Interviewer: Which surface does this nanobody cover? The target is an HD/PDEase domain-containing protein from Eubacteriales.

The target sequence is: MEMEQIMKQHRKMFQYVEEMLYSYDRRKGDKSKNKIEYDRYAHTLRVYQWMLRITRELKDDSLDVESLKIATIFHDVGYAVQGDEGHAKESAAICRDYLERRPYTPEQIDFICYLILEHPNKRLLHEKTTPLELVVLMEADMLDDTGAMGIVLDSWITSKEENPSFNEVCRHFEKYTYRHMKQMDFVTAPGKRFWHEKRTLVYEFLRQYRRDLGLMD

The starting nanobody is: EVQLVESGGGLVQAGGSLRLSCAASGFSVKFQNMTWYRQAPGKEREWVAAIKNNGKLSYADSVKGRFTISRDNSKNTVYLQMNSLKPEDTAVYYCNVRFTAGSRGPEHYWGQGTQVTVSS

Co-folded model of the target and the binder:
Amino acid sequence: MEMEQIMKQHRKMFQYVEEMLYSYDRRKGDKSKNKIEYDRYAHTLRVYQWMLRITRELKDDSLDVESLKIATIFHDVGYAVQGDEGHAKESAAICRDYLERRPYTPEQIDFICYLILEHPNKRLLHEKTTPLELVVLMEADMLDDTGAMGIVLDSWITSKEENPSFNEVCRHFEKYTYRHMKQMDFVTAPGKRFWHEKRTLVYEFLRQYRRDLGLMD
Amino acid sequence: EVQLVESGGGLVQAGGSLRLSCAASGFSVKFQNMTWYRQAPGKEREWVAAIKNNGKLSYADSVKGRFTISRDNSKNTVYLQMNSLKPEDTAVYYCNVRFTAGSRGPEHYWGQGTQVTVSS
């Protein structure tokens, strides 16, 4: 399904978040000119697609897909304020302000803001009382920047460092990407399957890349 | 430990009202899918009303306009306000919570039930 069709239902929300995130990126561009540009809006779009893929395969009629969609659109918008560890709190505040001016009930707004606020708290992933919508948002967020995308992104980041080399790319994969992926855990059946596919690709890539570099036979 | 305790049942004349309570412990009712069911003698348990994690309400056709489900987060309690009661509403009413997070899949927890008897 094409991104334009996916975004049609909430086009104004996507436009609002896009405008906020790109305004912030332009203000902060000076210090990061020679670093890879992490496009936070593009990240949001990819996480939205992962959320849809997981939701489609779960086929759980109790899932509040509307609230989940809105939470996903706004989950990182708080980077427009200061781009730090407080982004979830700022994202929830921005989303609340946006929704309160529109015909959403206070209860739905509270639920959406809860999803946004808690999405970084990955410890909740394994708690049985965690709403399934939060689990899906967290899993979609964790799937982004991994697998093929992770390989490309990490290679690009390493190429911008002062002393880039093929061996340095390999060390970055071993120390950060591969190790991080081994520690991640997923709980939904579709989440586990997507994660397995991504992990398998990175493991095989690294194995072959080490051979190419002469670090193994 | 997850527990649900229903109360507020009793005998009432047709046309009367009752309010059932479901007191929860071991979890917060806020942002949970909470449901009332009922079971009349010799019949299967039937769905009555639900309040979703986002606050949206839903009702079986047989009770729409007469029953209202609500939630009080400060008391960790879900209510079923039953108005314009009919003899066919006579049943044991059960509260239910469904958890779907984690690797175990859906888990349902039930209360012991509370009897509602509507006399003609």

Designer: It covers a patch of helices and loops. Numbering each chain sequentially, the binder's CDR1 and CDR2 meet the helix carrying the target's Phe111 and Tyr114. CDR3 lies along the target loop around Lys128 and Thr129, and its Arg98 forms a salt bridge with the target's Asp60. Every structure and outcome here is computed, with nothing measured in a lab.

Interviewer: Does Asn54→Pro, in CDR2, compromise predicted binding?

Designer: No, it improves it, and this mutant becomes the parent sequence. Proline gives up a hydrogen bond to the target's Asp64 but still rests against Asp64, Gln108 and Phe111. Its ring may steady the loop.

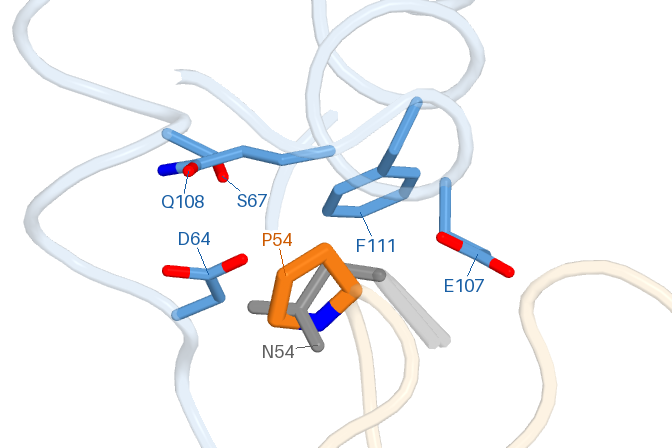
Asn54→Pro beside the target's Asp64, Gln108 and Phe111, with the old side chain gray, the new one orange and target residues blue. Throughout, dashed lines are the polar contacts of just the one model drawn; some don't hold up in repeat predictions, and the text doesn't count them.

Interviewer: Does a mutant with Phe31→His, Asn33→Ala and Thr100→Leu show enhanced predicted affinity?

Designer: No, it is greatly diminished. In CDR1, His31 keeps the target's Phe111 and Tyr114 but trades Asp110 for Pro131, and Ala33 loses a hydrogen bond to Ser62. Leu100, in CDR3, still meets Leu132. The binder's Pro54 also slips off Phe111, but no single substitution can be blamed.

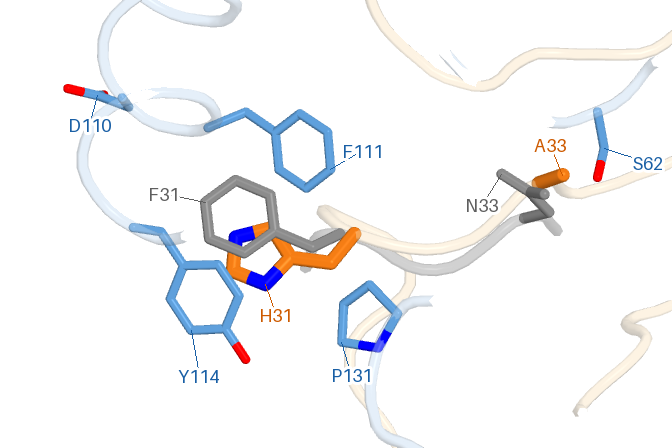
Phe31→His and Asn33→Ala near the target's Ser62, Phe111 and Tyr114.

Interviewer: Say whether Asn33→Gly, Phe99→Tyr and Ser103→Asp together raise predicted binding.

Designer: They lower it sharply. In CDR3, Asp103 gains a salt bridge to the target's Lys192, and Tyr99 keeps Lys128 and Thr129. Gly33 loses the bond to Ser62, as alanine did, so that bond may matter, though neither mutant isolates it.

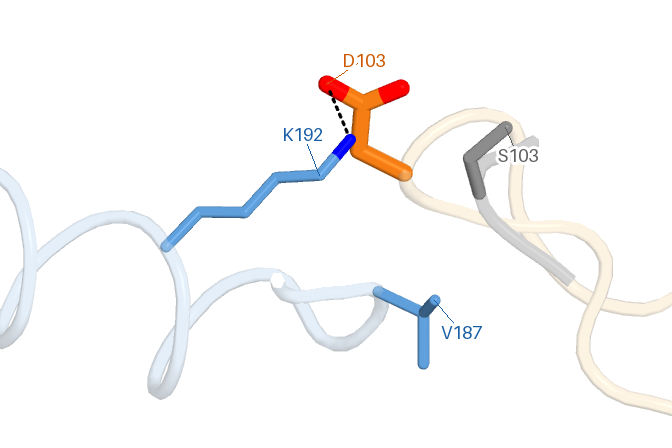
Ser103→Asp near the target's Val187 and Lys192, with the old binder overlaid on the new pose.

Interviewer: Would Phe31→Trp with Phe99→Ala and Thr100→Pro be expected to bind better or worse than the parent sequence?

Designer: Worse. Trp31 keeps phenylalanine's partners, but Ala99 only grazes the target's Lys128, and Pro100 moves from Leu132 to Lys128. The binder's Tyr109 also loses its hydrogen bond to Lys128, so a disturbed CDR3 is one possible cause.

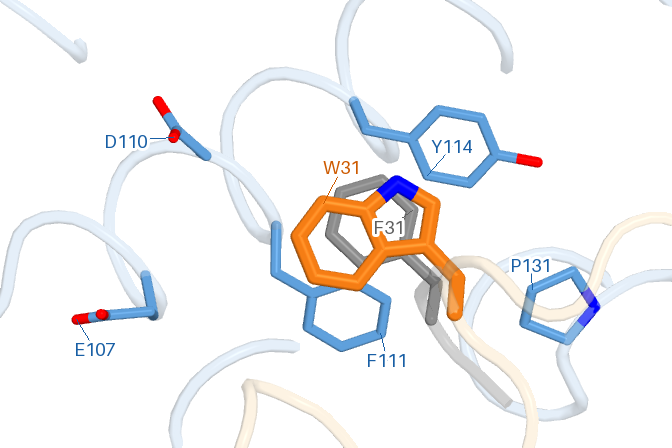
Phe31→Trp beside the target's Asp110, Phe111 and Tyr114.

Interviewer: Say we introduce Phe31→Asp, Asn53→Asp and Ser103→Tyr. Is the prediction a gain, a loss or no real change?

Designer: A large loss, with no reliable pose to inspect. Phe31 lies against the target's Asp110, Phe111 and Tyr114, while Asn53, in CDR2, bonds to Glu133. Aspartates there could face like charges. Tyr103 adds bulk where serine just brushes Lys192.

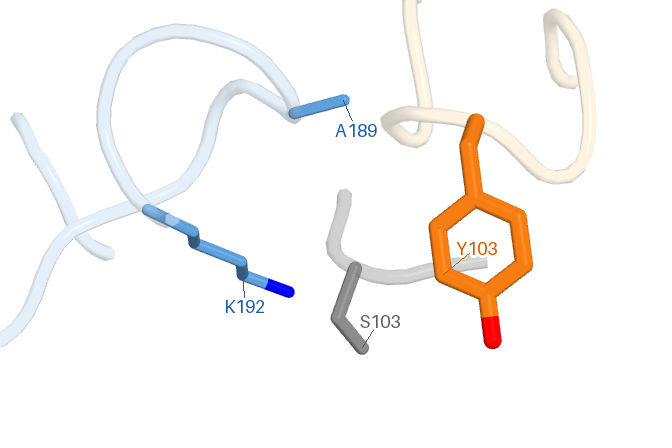
Ser103→Tyr near the target's Ala189 and Lys192, overlaid on the parent sequence's pose.

Interviewer: Does Asn53→Phe alone compromise modelled binding?

Designer: Yes, severely, and the binder cannot be placed with confidence. Asparagine touches the target's Phe111 and hydrogen-bonds to Glu133. A phenyl ring cannot make that bond and is probably too bulky.

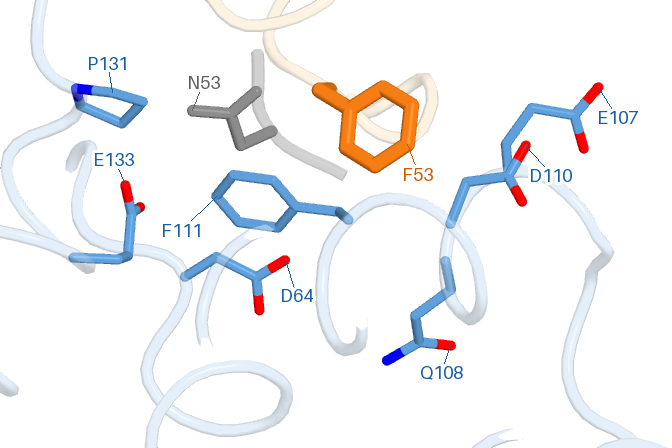
Asn53→Phe near the target's Phe111, Pro131 and Glu133.

Interviewer: Do Gln32→Arg, Phe99→Gly and Ala101→Met enhance predicted affinity?

Designer: Yes, and all three enter the parent sequence. Arg32, in CDR1, keeps the hydrogen bond to the target's Thr129 backbone and adds packing against Thr129 and Pro131. Met101 reaches the hydrophobic Leu132 and Val187, where alanine made only glancing contacts nearby. Gly99 gives up most of its contact, and Tyr109 loses its bond to Lys128, but Thr100 now bonds to the Glu127 backbone. CDR3 may be settling closer, though the credit is shared.

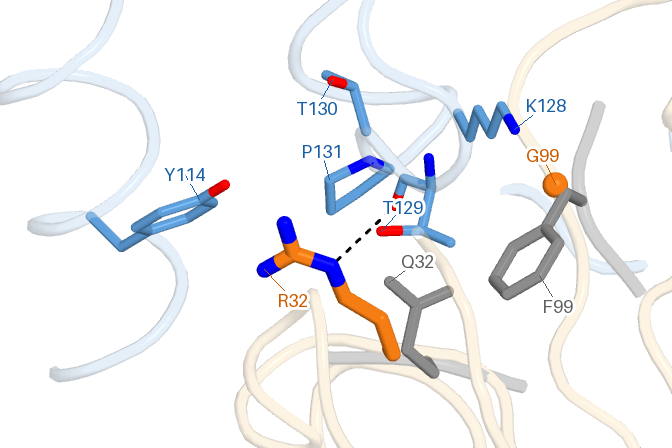
Gln32→Arg and Phe99→Gly along the target's Lys128, Thr129 and Pro131.

Interviewer: Does Gly55→Gln, in CDR2, raise predicted binding?

Designer: It stays about level, so the parent sequence keeps glycine. Glutamine reaches the target's Glu107 where glycine has no stable contact, but that extra touch apparently adds little.

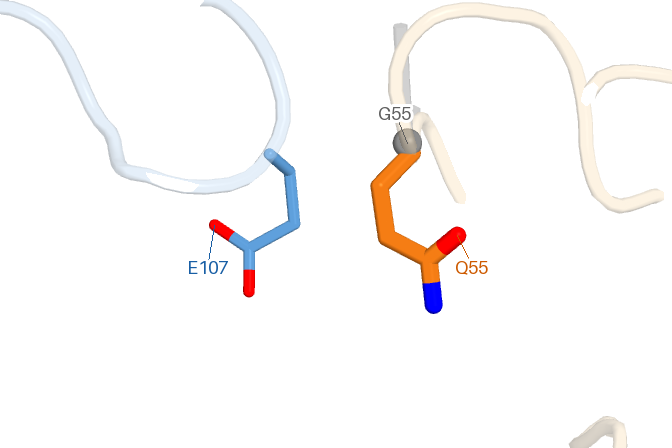
Gly55→Gln beside the target's Glu107.

Interviewer: Would Asn53→Gly, Pro54→Arg and Pro106→Thr make the modelled binding better or worse?

Designer: Much worse. Arg54 keeps proline's partners and adds a salt bridge to the target's Asp64 and a backbone bond to Gln108. However, Gly53 nearly loses Phe111, and the binder's Lys52 leaves Ser62. Thr106, in CDR3, merely skims Asp60. Exchanging two prolines and adding a glycine could loosen both loops.

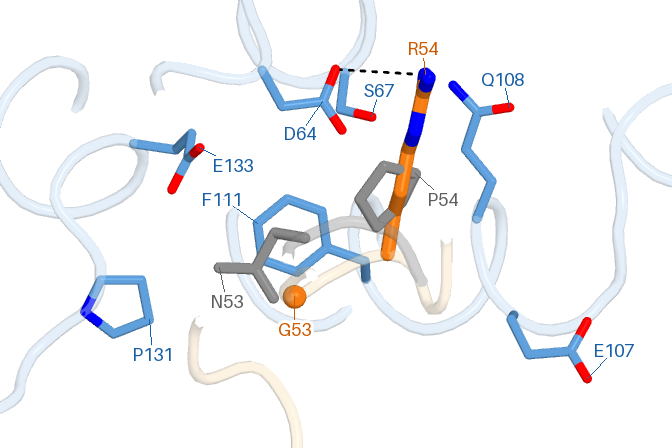
Pro54→Arg and Asn53→Gly near the target's Asp64, Gln108 and Phe111.

Interviewer: Suppose we combine Pro54→His, Arg98→Asn and Gly99→Ala. Predicted gain, loss or no real change?

Designer: A heavy loss, and the pose is uncertain. Asparagine cannot reproduce Arg98's salt bridge to the target's Asp60, and its bond to Ser62 is at risk too. That is a plausible cause, but replacing the proline or crowding position 99 could contribute.

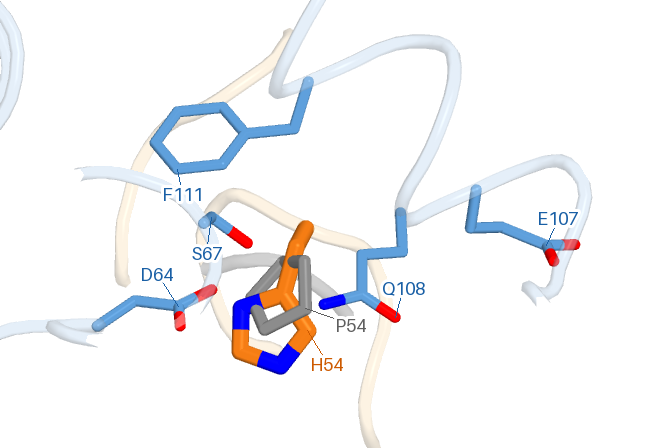
Pro54→His near the target's Asp64, Gln108 and Phe111.

Interviewer: Do Phe31→Lys, Arg32→Met and Pro54→Tyr compromise predicted binding?

Designer: Yes, badly, leaving no dependable pose. Lysine removes a ring from the target's aromatic patch, methionine lacks arginine's hydrogen-bonding group near Thr129, and tyrosine is far larger than proline. Their effects cannot be separated.

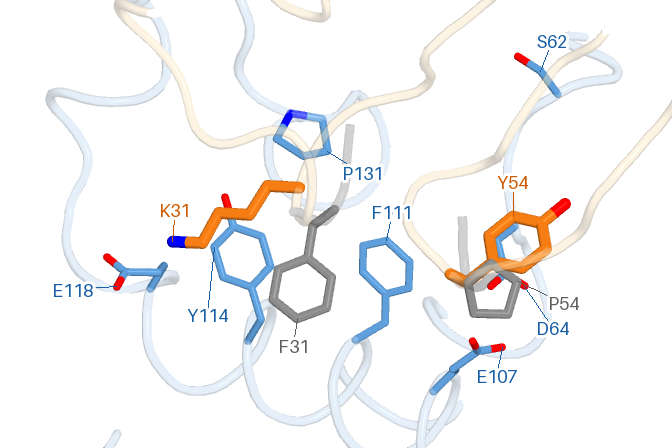
Pro54→Tyr and Phe31→Lys near the target's Asp64, Phe111 and Tyr114, overlaid on the parent sequence's pose.

Interviewer: Is affinity expected to rise with Pro54→Arg, Thr100→Asp and Tyr109→Trp?

Designer: No, it falls steeply, and no clear docking emerges. In the parent sequence, Thr100 hydrogen-bonds to the target's backbone from Glu127 through Thr130, which a charged aspartate may do poorly. Pro54's packing and Tyr109's seat on Lys128 and Thr129 are also at stake.

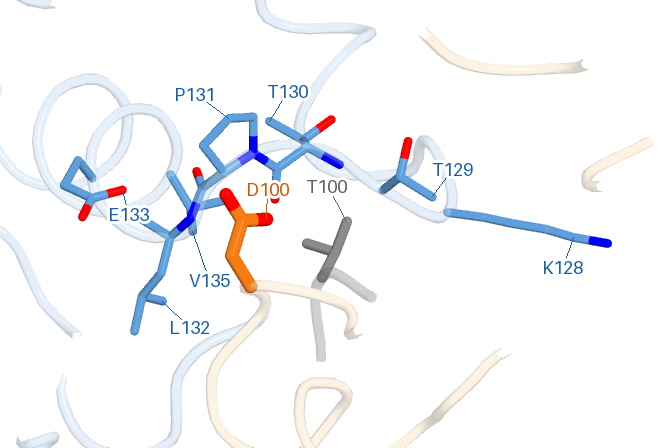
Thr100→Asp near the target's Lys128, Thr129 and Thr130, overlaid on the parent sequence's pose.

Interviewer: Say whether Val29→Ile, Gly102→Ser and His108→Tyr raise predicted binding.

Designer: They do, and all three join the parent sequence. Ile29 in CDR1 and Tyr108 in CDR3 make no lasting target contact, and Ser102 only brushes Val187, Thr188 and Ala189. The neighboring Ser103, though, gains a backbone bond to Val187 and contact with Ala189, while Met101 leaves Val187. The benefit may come indirectly, through loop shape.

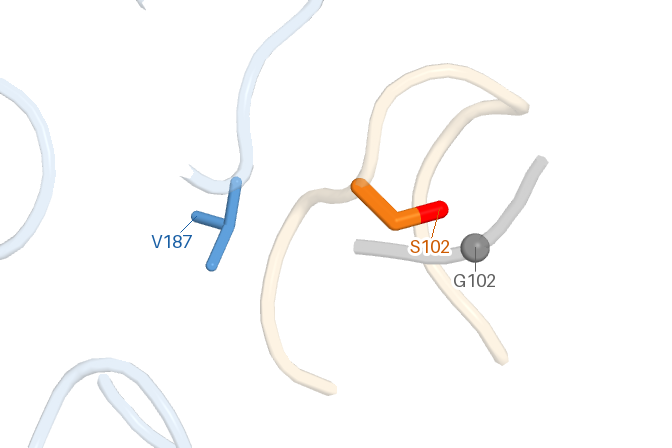
Gly102→Ser near the target's Val187, with the old binder overlaid on the new pose.

Interviewer: Would Asn53→Met be predicted to bind better or worse?

Designer: Far worse. Methionine still touches the target's Phe111, and the binder's Arg32 even gains a bond to Thr129, so the contacts don't explain it. Taken with phenylalanine, it suggests that larger hydrophobic side chains suit this spot poorly.

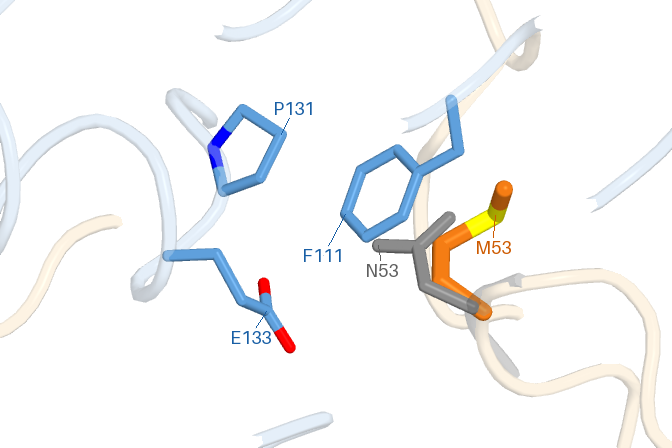
Asn53→Met near the target's Phe111, Pro131 and Glu133.

Interviewer: Say we make Pro54→Asn, Thr100→Ser and Met101→Ala. Gain, loss or no real change in modelled binding?

Designer: A large loss. Asn54 regains its bond to the target's Asp64 but packs only against Phe111. Ser100 drops the bonds to Thr129 and Thr130, Ala101 loses Leu132, and Ser103 leaves Ala189. Packing thins in both loops.

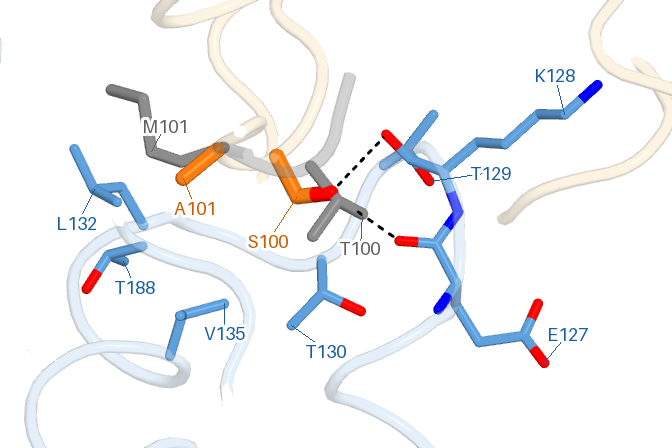
Thr100→Ser and Met101→Ala near the target's Lys128, Thr130, Leu132 and Thr188.

Interviewer: Does Thr100→Ser by itself compromise predicted binding?

Designer: Yes, though less than the triple mutant. Serine keeps only the backbone-to-backbone bond with the target's Lys128, and the binder's Ser103 loses Val187 and Ala189. Threonine's extra methyl group probably orients the hydroxyl and helps seat the loop.

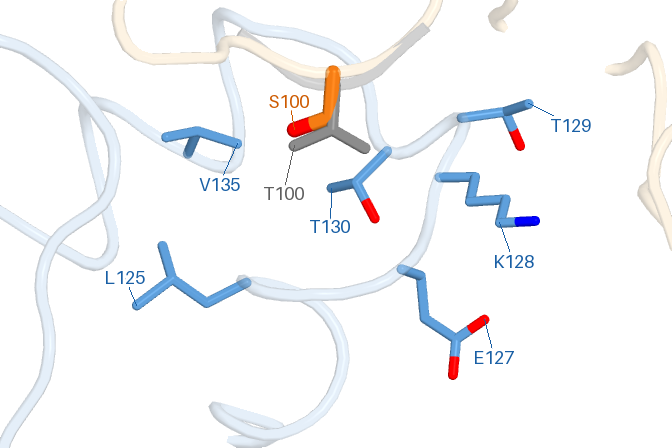
Thr100→Ser beside the target loop from Glu127 to Thr130.

Interviewer: Does a mutant with Arg32→Asn, Pro54→Asp and Ser103→Pro show enhanced predicted affinity?

Designer: No, it is greatly reduced, with no trustworthy pose. Asn32 may be too short to reach the target's Pro131, Asp54 would put a negative charge near Asp64, and Pro103 could disrupt the backbone bond to Val187. Any of these could be responsible.

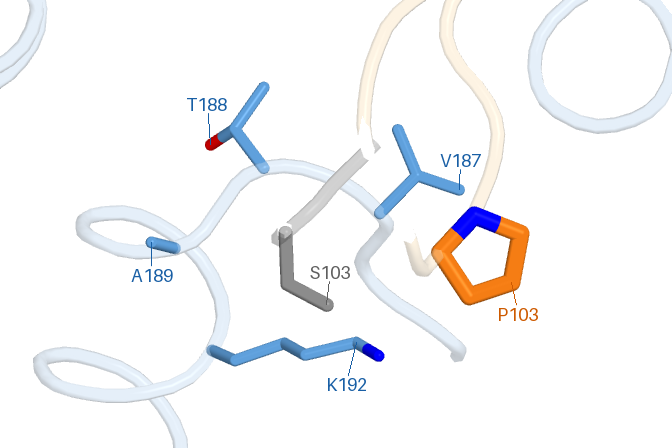
Ser103→Pro near the target's Val187, Ala189 and Lys192, overlaid on the parent sequence's pose.

Interviewer: Which design comes out best overall?

Designer: The one carrying Val29→Ile, Gln32→Arg, Asn54→Pro, Phe99→Gly, Ala101→Met, Gly102→Ser and His108→Tyr. It is predicted to bind far better than the starting nanobody, with a confidently modelled interface.

Its sequence is: EVQLVESGGGLVQAGGSLRLSCAASGFSIKFRNMTWYRQAPGKEREWVAAIKNPGKLSYADSVKGRFTISRDNSKNTVYLQMNSLKPEDTAVYYCNVRGTMSSRGPEYYWGQGTQVTVSS

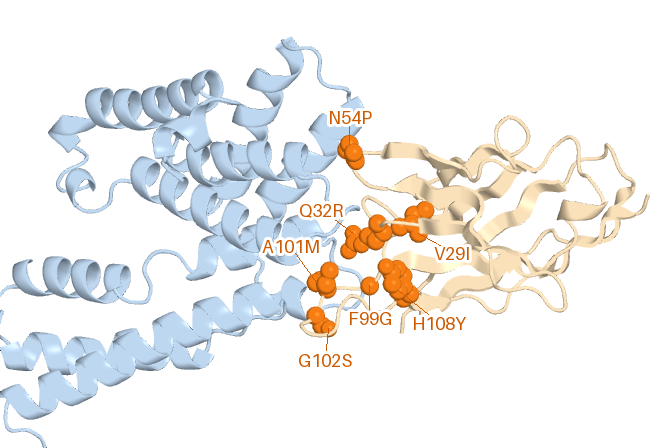
The final complex, with the target pale blue, the binder pale orange and side chains that differ from the start as orange spheres.

Interviewer: What does this target want from a binder?

Designer: Around the target's Phe111, the predictions favor a small polar asparagine at binder position 53 and a compact proline at 54. Along the Glu127 to Pro131 loop, they favor threonine at 100, bonding to the exposed backbone. Single substitutions support those three choices.

The rest is inferred from contacts and combined changes. The favored design has an aromatic Phe31 against Phe111 and Tyr114, a long Arg32 over Thr129 and Pro131, and a positive Arg98 facing Asp60. It pairs a small Gly99 with a hydrophobic Met101 on Leu132, and lets Ser103's backbone bond to Val187.

The predictions argue against large hydrophobic residues at 53 and against trimming Thr100 to serine. More tentatively, avoid acids near the target's Asp64, Asp110 and Glu133, and keep Asn33. Treat new salt bridges with caution too, since both mutants that gain one are predicted to bind much worse overall.